# Designing a minibinder for a bacterial DUF1997 domain-containing protein

Target sequence: MFFNLSSFIRLKSLDGCRLTIGSFPPFLYDSRGGGGIARITFLGDKRLVSLKFDPYEFSIPSLNWRTSKFLGLPIPPGLEINMVLDKLEGTIDRDSGEVLLDFEARFILKIFNFWEFPKLIVSTSLSTGHVVSNLHDIKGQPLNNEEISRLVGVAVIPPTGNMFLDRFLGLPNEAMASLECEIKEGEVL

Starting binder sequence: IISYILKFNIIIKKILIRQYRRVRREIREARRNKGSRERRKKIKRALRRLPALLRLQIFFTIIISSL

Modelled complex:
Amino acid sequence: MFFNLSSFIRLKSLDGCRLTIGSFPPFLYDSRGGGGIARITFLGDKRLVSLKFDPYEFSIPSLNWRTSKFLGLPIPPGLEINMVLDKLEGTIDRDSGEVLLDFEARFILKIFNFWEFPKLIVSTSLSTGHVVSNLHDIKGQPLNNEEISRLVGVAVIPPTGNMFLDRFLGLPNEAMASLECEIKEGEVL
Amino acid sequence: IISYILKFNIIIKKILIRQYRRVRREIREARRNKGSRERRKKIKRALRRLPALLRLQIFFTIIISSL
Repeated sequence: MFFNLSSFIRLKSLDGCRLTIGSFPPFLYDSRGGGGIARITFLGDKRLVSLKFDPYEFSIPSLNWRTSKFLGLPIPPGLEINMVLDKLEGTIDRDSGEVLLDFEARFILKIFNFWEFPKLIVSTSLSTGHVVSNLHDIKGQPLNNEEISRLVGVAVIPPTGNMFLDRFLGLPNEAMASLECEIKEGEVL
Repeated sequence: IISYILKFNIIIKKILIRQYRRVRREIREARRNKGSRERRKKIKRALRRLPALLRLQIFFTIIISSL
């Protein structure tokens, strides 16, 4: 038995995620195998936990034919969206199960591994709360009895400078994420 | 692989046309009801979906023509 059993928090990303750009239909995204470990700090009366993930140690599975579907079909082989995490940190309210994470990442679209488009810059807050925007009205879900939550967020994606990509996606435009995550306190071995 | 790409494009094109017709129908239904603030938001969101579906349709048509 460890005296400090809550020395870290492990996040595992799950199946059942949805990602949307602009007014396009959503991508269904299986993010199983993703996640990372966060350093924690208690705030105030230890009800709030501050957590910070190391972007270099956090795994985000690519969107590809194995992980993602569009309009009920696997996306074509050769189409891949890679996500490079820059920041993931925030708080958990241990009493309510509410989670708030500041998220910054670059999304990189590749076609056949030789057409690489400019990065999409994503900066948003992911929360278990209610998010309302011009294009979206979505609700997350606080951590439940199985320590599973739904994190939702909307970001405004700036233009990339590539005329085709900017016009195709309608940038600047909203991107939405609805992410299913297991978040557990754990032990460092 | 070529067979999947061809089937994907044909099926996705049919789905996009169906989605386009569904969105137009939703707009007509929403316009017939007295608009609350929430209904006006729904109409605005639906109106943005139509050009997006057309852009997707054009994109997939170009991809097929390139094969």

Every structure and outcome here comes from computational prediction, and none from a laboratory measurement.

## The second helix and the target's hydrophobic loops

Round 1. What happens when the binder's second helix takes Ala52 to Leu and Phe60 to Leu?

Prediction: The calculation strongly disfavors the pair and finds no reliable pose. Ala52 fits against target Ser23 and Phe24, where leucine may be too bulky. Phe60 only grazes target Phe70, but its share cannot be separated out.

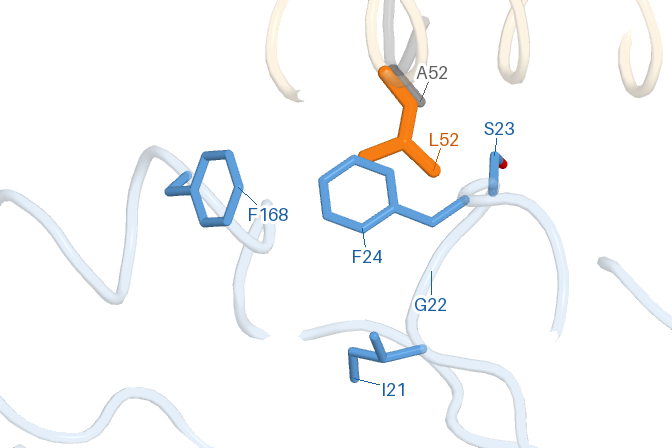
Ala52 to Leu, laid onto the earlier pose near target Ser23 and Phe24, with the old side chain gray, the new one orange and target residues blue. In every panel, a dashed line is a polar contact in that particular model; the text follows the consensus of the predictions, so the two can differ.

Round 2. How about Phe8 to Trp, in the first helix, with Phe60 to Gln?

Prediction: This variant is heavily disfavored, with no dependable placement. Phe8 rests on target Leu73 and Pro76. Its larger replacement may fit poorly, or polar glutamine may be unwelcome near target Phe70.

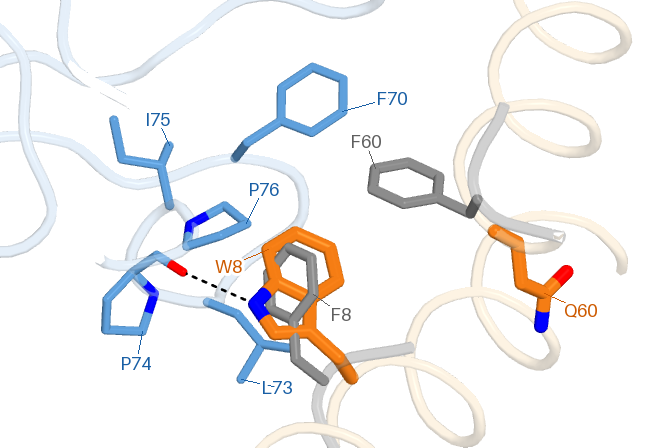
Phe8 to Trp and Phe60 to Gln, with target Phe70, Leu73 and Pro76.

Round 3. What follows from Leu53 to Val and Phe59 to Ile?

Prediction: Both together are strongly disfavored, and the pose becomes uncertain. Leu53 meets target Pro25, and Phe59 meets target Phe168. The replacements are smaller and branch close to the backbone, which could cost reach and helix stability.

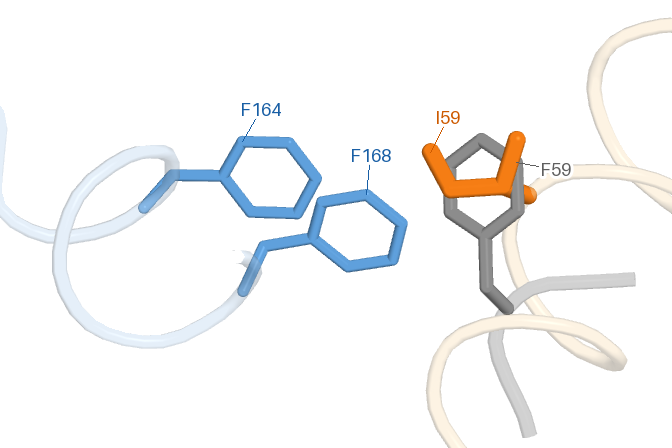
Phe59 to Ile, with target Phe164 and Phe168.

Round 4. What do Ser3 to Gly and Arg49 to Lys do?

Prediction: The calculation favors them, and this design becomes the incumbent, the best so far and the basis for further substitutions. Position 3 has no lasting contact either way, and Lys49 touches target Ser23 more lightly than arginine did.

Elsewhere, binder Ile15 gains target Leu73, while Gln19 and Phe60 gain target Leu71. Binder Tyr4 loses its hydrogen bond to the target's Pro74 backbone, and Phe8 loses its contacts. The benefit may lie in this rearrangement.

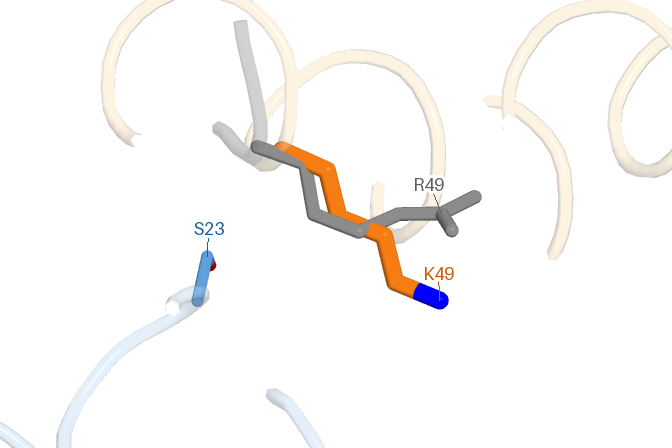
Arg49 to Lys, with target Ser23.

Round 5. How does the incumbent respond to Arg48 to Ile and Leu56 to Phe?

Prediction: The result is strongly disfavored and cannot be placed with confidence. Arg48 lies along target Leu135, while Leu56 nestles among target Phe24, Pro25, Phe70 and Phe168. A rigid ring could overfill so enclosed a site.

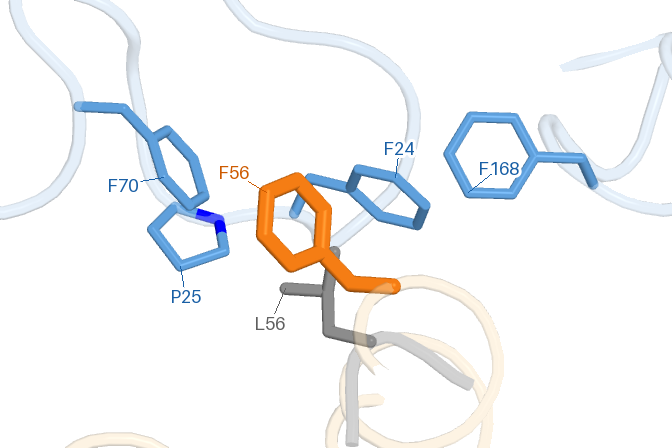
Leu56 to Phe, among target Phe24, Pro25, Phe70 and Phe168.

Round 6. What about Ala52 to Val with Arg55 to Gln?

Prediction: The calculation is indifferent, so the incumbent stays. Val52 keeps target Ser23 and Phe24. Gln55 preserves arginine's hydrogen bond to the target's Phe168 backbone and also leans on that residue, suggesting that positive charge is optional here. Binder Leu53, however, loses target Pro25, and Leu56 loses target Phe168.

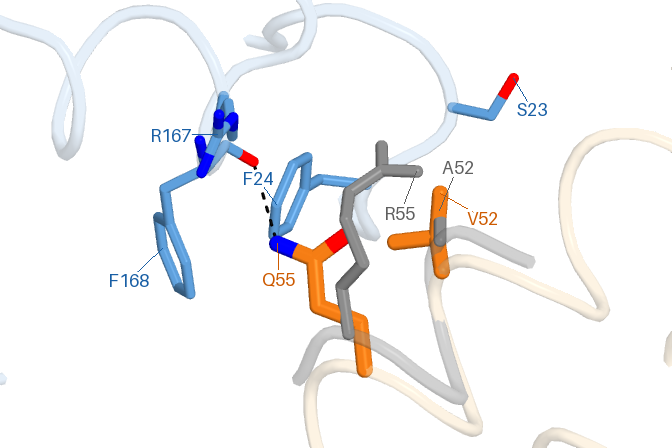
Arg55 to Gln and Ala52 to Val, with target Ser23, Phe24 and Phe168.

Round 7. Where do Lys49 to Leu and Ala52 to Gly lead?

Prediction: They are disfavored by a wide margin. Leu49 only skims target Ser23, Phe24 and Pro25, and Gly52 loosens alanine's contact with the first two. Binder Arg45 also loses its hydrogen bond to the target's Ser133 backbone. Glycine removes a methyl group and tends to destabilize helices, either of which might contribute.

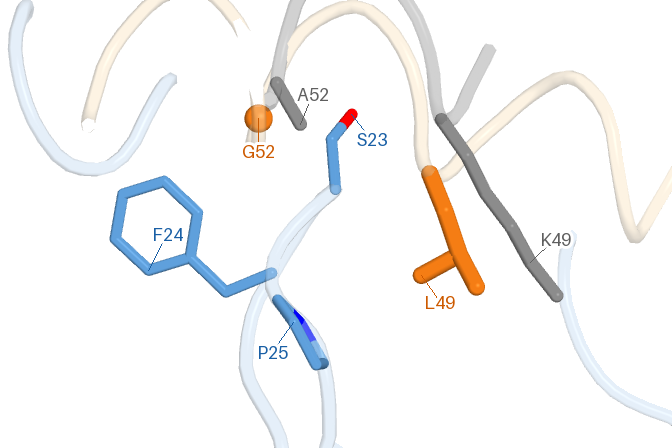
Ala52 to Gly and Lys49 to Leu, with target Ser23, Phe24 and Pro25.

## The target's 133–136 loop and the neighboring patch

Round 8. What is the effect of Arg45 to Asn with Lys49 back to Arg?

Prediction: The calculation disfavors this pair. Arg45 donates hydrogen bonds to the backbone of target Ser133, Asn134 and His136 and lies against Leu135, whereas the short asparagine merely brushes Asn134 and Leu135. Arg49 regains target Ser23, the pose shifts, and the contacts gained in round 4 disappear.

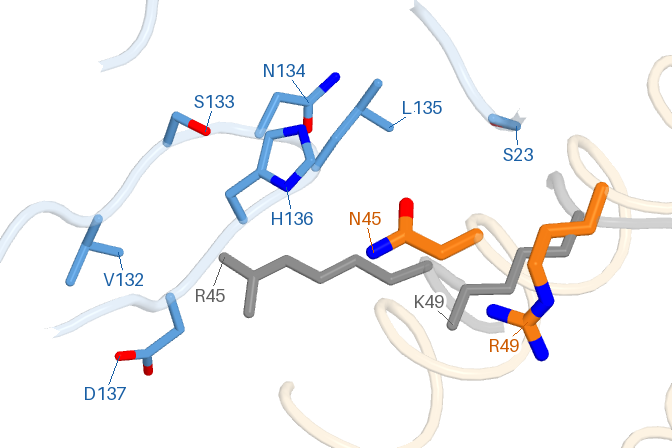
Arg45 to Asn and Lys49 to Arg, with target Ser23 and the loop from Ser133 to His136.

Round 9. And Arg45 to His with Phe59 to Ser?

Prediction: This too is disfavored. His45 makes no persistent contact, probably lacking arginine's reach. Phe59 covers target Phe164 and Phe168, but the small, polar serine keeps only Phe168, and binder Leu56 loses target Phe70.

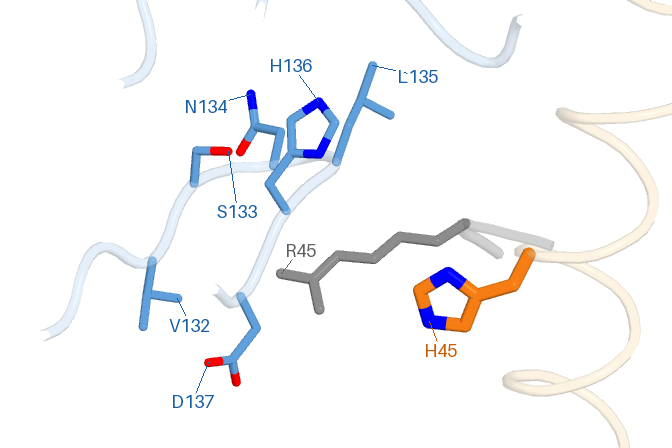
Arg45 to His, with target Ser133 through His136.

Round 10. What comes of Arg48 to Asp and Leu56 to Tyr?

Prediction: The variant is sharply disfavored, and no trustworthy pose emerges. Aspartate puts a short, charged side chain where arginine met target Leu135, and tyrosine brings a ring and a hydroxyl to Leu56's hydrophobic site. The resemblance to round 5 suggests crowding at 56, though position 48 changes both times.

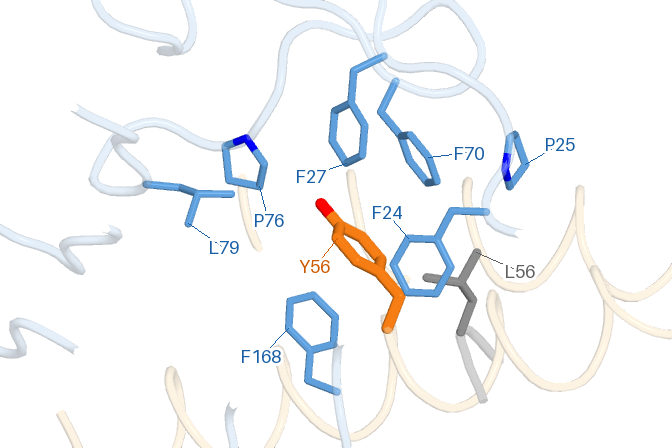
Leu56 to Tyr, with target Phe24, Pro25, Phe70 and Phe168.

Round 11. How do Arg45 to Thr and Ala52 to Val fare?

Prediction: They are disfavored by the calculation. Thr45 lets go of the target loop, while Val52 holds target Ser23 and Phe24, with the same losses at binder Leu53 and Leu56 as in round 6. Since that round tolerated valine, the missing arginine is the likelier cause.

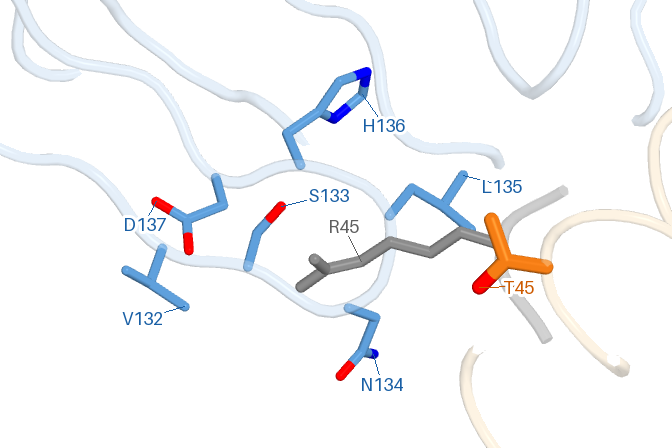
Arg45 to Thr, with target Ser133 through His136.

Round 12. What if the substitutions are Arg45 to Tyr and Ala52 to Gly?

Prediction: The calculation disfavors them severely and settles on no convincing pose. Tyrosine is long, but its lone hydroxyl is unlikely to reproduce arginine's bonding to the target loop. Glycine, also present in round 7, again removes the methyl that faces target Ser23 and Phe24.

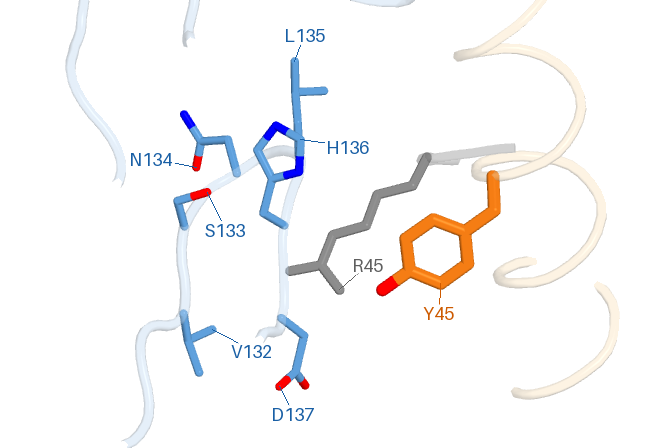
Arg45 to Tyr, with target Ser133 through His136.

## Around target Phe168, Leu71 and Leu135

Round 13. What results from Arg55 to Lys and Phe59 to Leu?

Prediction: This pair is favored and becomes the incumbent. Lys55 keeps the hydrogen bond to the target's Phe168 backbone, adds one to the Arg167 backbone, and lies against target Phe24 and Phe168. That suits lysine, a flexible hydrocarbon chain with a donor at its tip. Leu59 retains target Phe168 but gives up Phe164. The new contacts point to lysine, although neither substitution is tested alone.

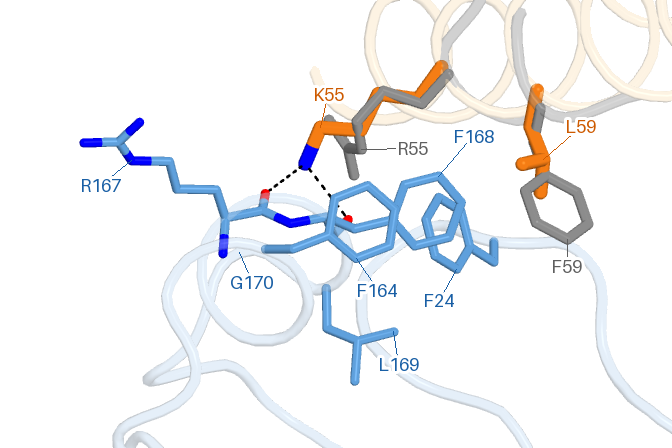
Arg55 to Lys and Phe59 to Leu, with target Phe24, Phe164, Arg167 and Phe168.

Round 14. In the first helix, what do Phe8 to Tyr and Ile15 to Glu bring?

Prediction: The calculation comes down heavily against them. In the incumbent, Phe8 touches target Leu73, Ile75 and Pro76; tyrosine keeps only Leu73 and bonds to the target's Pro74 backbone. Glu15 still meets target Leu71, but sets a charge against a hydrophobic side chain, a probable cost. Farther off, binder Arg45 loses its bonds to target Ser133 and His136.

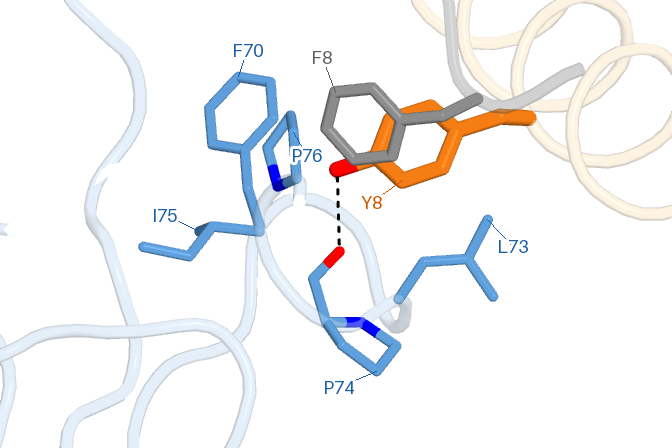
Phe8 to Tyr, with target Leu73, Pro74, Ile75 and Pro76.

Round 15. What about Arg18 to Ala and Arg48 to Leu?

Prediction: The calculation favors this design, making it the incumbent. Position 18 has no regular contact before or after, and Leu48 only brushes target Ser23 and Leu135, where arginine lay firmly on Leu135. The contacts do not explain the gain, though less charge crowding on this arginine-rich binder might help. Arg48 appears dispensable, which adds to the suspicion of position 56 in rounds 5 and 10.

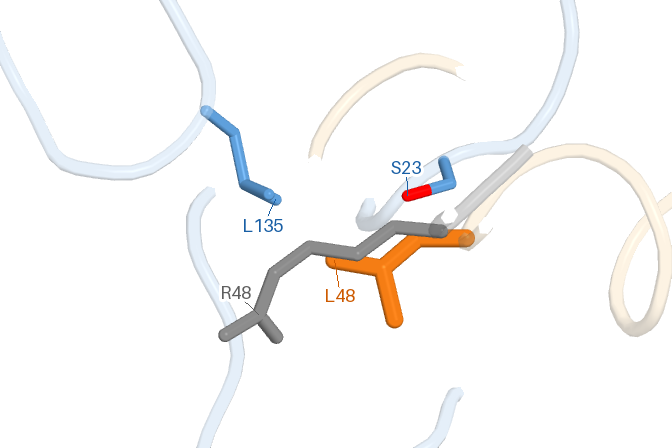
Arg48 to Leu, with target Ser23 and Leu135.

Round 16. How are Ile15 to Tyr and Phe60 to Trp received?

Prediction: They are strongly disfavored. Tyr15 keeps target Leu71 but trades Leu73 for Pro25, and Trp60 loses phenylalanine's hold on target Leu71. Binder Gln19 also leaves that leucine, and Leu53 leaves target Pro25. The larger rings plausibly disturb the fit between the helices and the target.

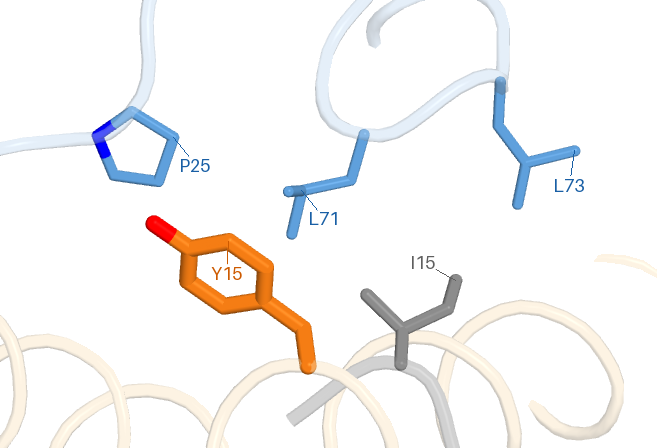
Ile15 to Tyr, with target Pro25, Leu71 and Leu73.

## The start of the first helix

Round 17. What happens with Tyr4 to Leu and, in the second helix, Ile62 to Ala?

Prediction: The variant is neither favored nor disfavored, and the incumbent stands. Neither position engages the target consistently, before or after, which probably explains the tolerance.

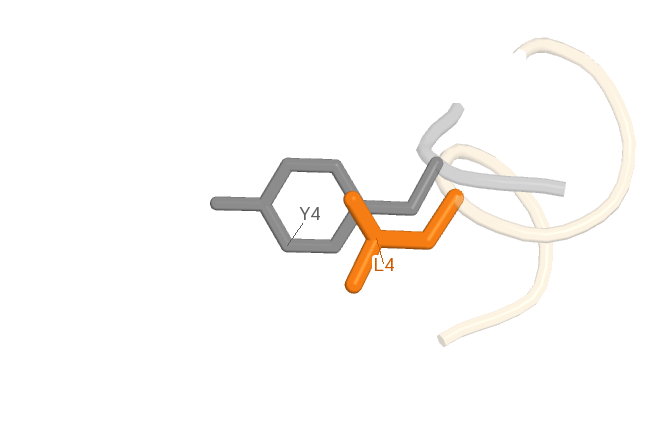
Tyr4 to Leu, with no target residue close enough to draw.

Round 18. And Tyr4 to Leu with Lys7 to Arg?

Prediction: The calculation has no real preference, so neither substitution is kept. Position 7 retains its positive charge, and both positions remain without lasting target contact.

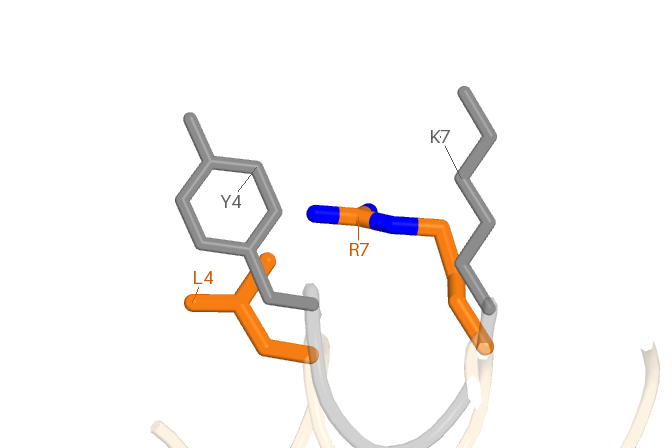
Tyr4 to Leu and Lys7 to Arg, with no target residue close enough to draw.

## The interface as a whole

The best design is the incumbent from round 15, carrying Ser3 to Gly, Arg18 to Ala, Arg48 to Leu, Arg49 to Lys, Arg55 to Lys and Phe59 to Leu. The calculation favors it far above the start and models its interface with confidence.

Final binder sequence: IIGYILKFNIIIKKILIAQYRRVRREIREARRNKGSRERRKKIKRALLKLPALLKLQILFTIIISSL

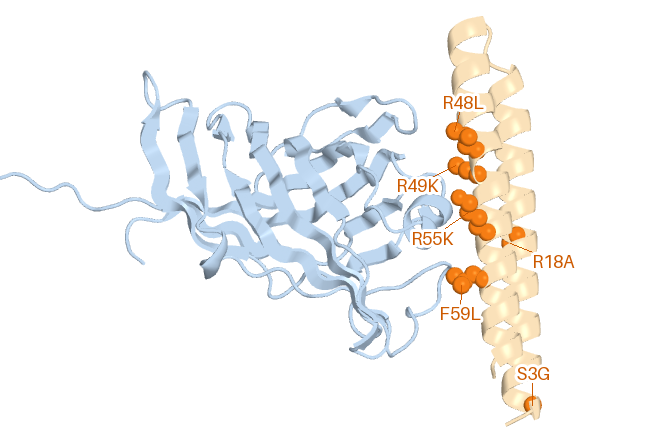
The final complex, with the target pale blue, the binder pale orange and side chains that differ from the start as orange spheres.

Because the substitutions come in pairs, the lesson at each position is an inference. The predictions favor long hydrogen-bond donors aimed at the target's backbone: Arg45 for Ser133, Asn134 and His136, and Lys55 for Arg167 and Phe168, with glutamine tolerated at 55.

Between and beyond these, they favor closely fitted hydrophobic side chains. Binder position 52 suits alanine or valine against target Ser23 and Phe24. Leu53 covers target Pro25, Leu56 sits among target Phe24, Pro25 and Phe70, and Leu59 meets target Phe168. Binder Ile15, Gln19 and Phe60 gather around target Leu71, with Ile15 also reaching Leu73.

The changes to avoid, on these predictions, are replacing Arg45 or Phe60, glycine or leucine at 52, aromatic rings at 56, and a negative charge or bulky ring at 15.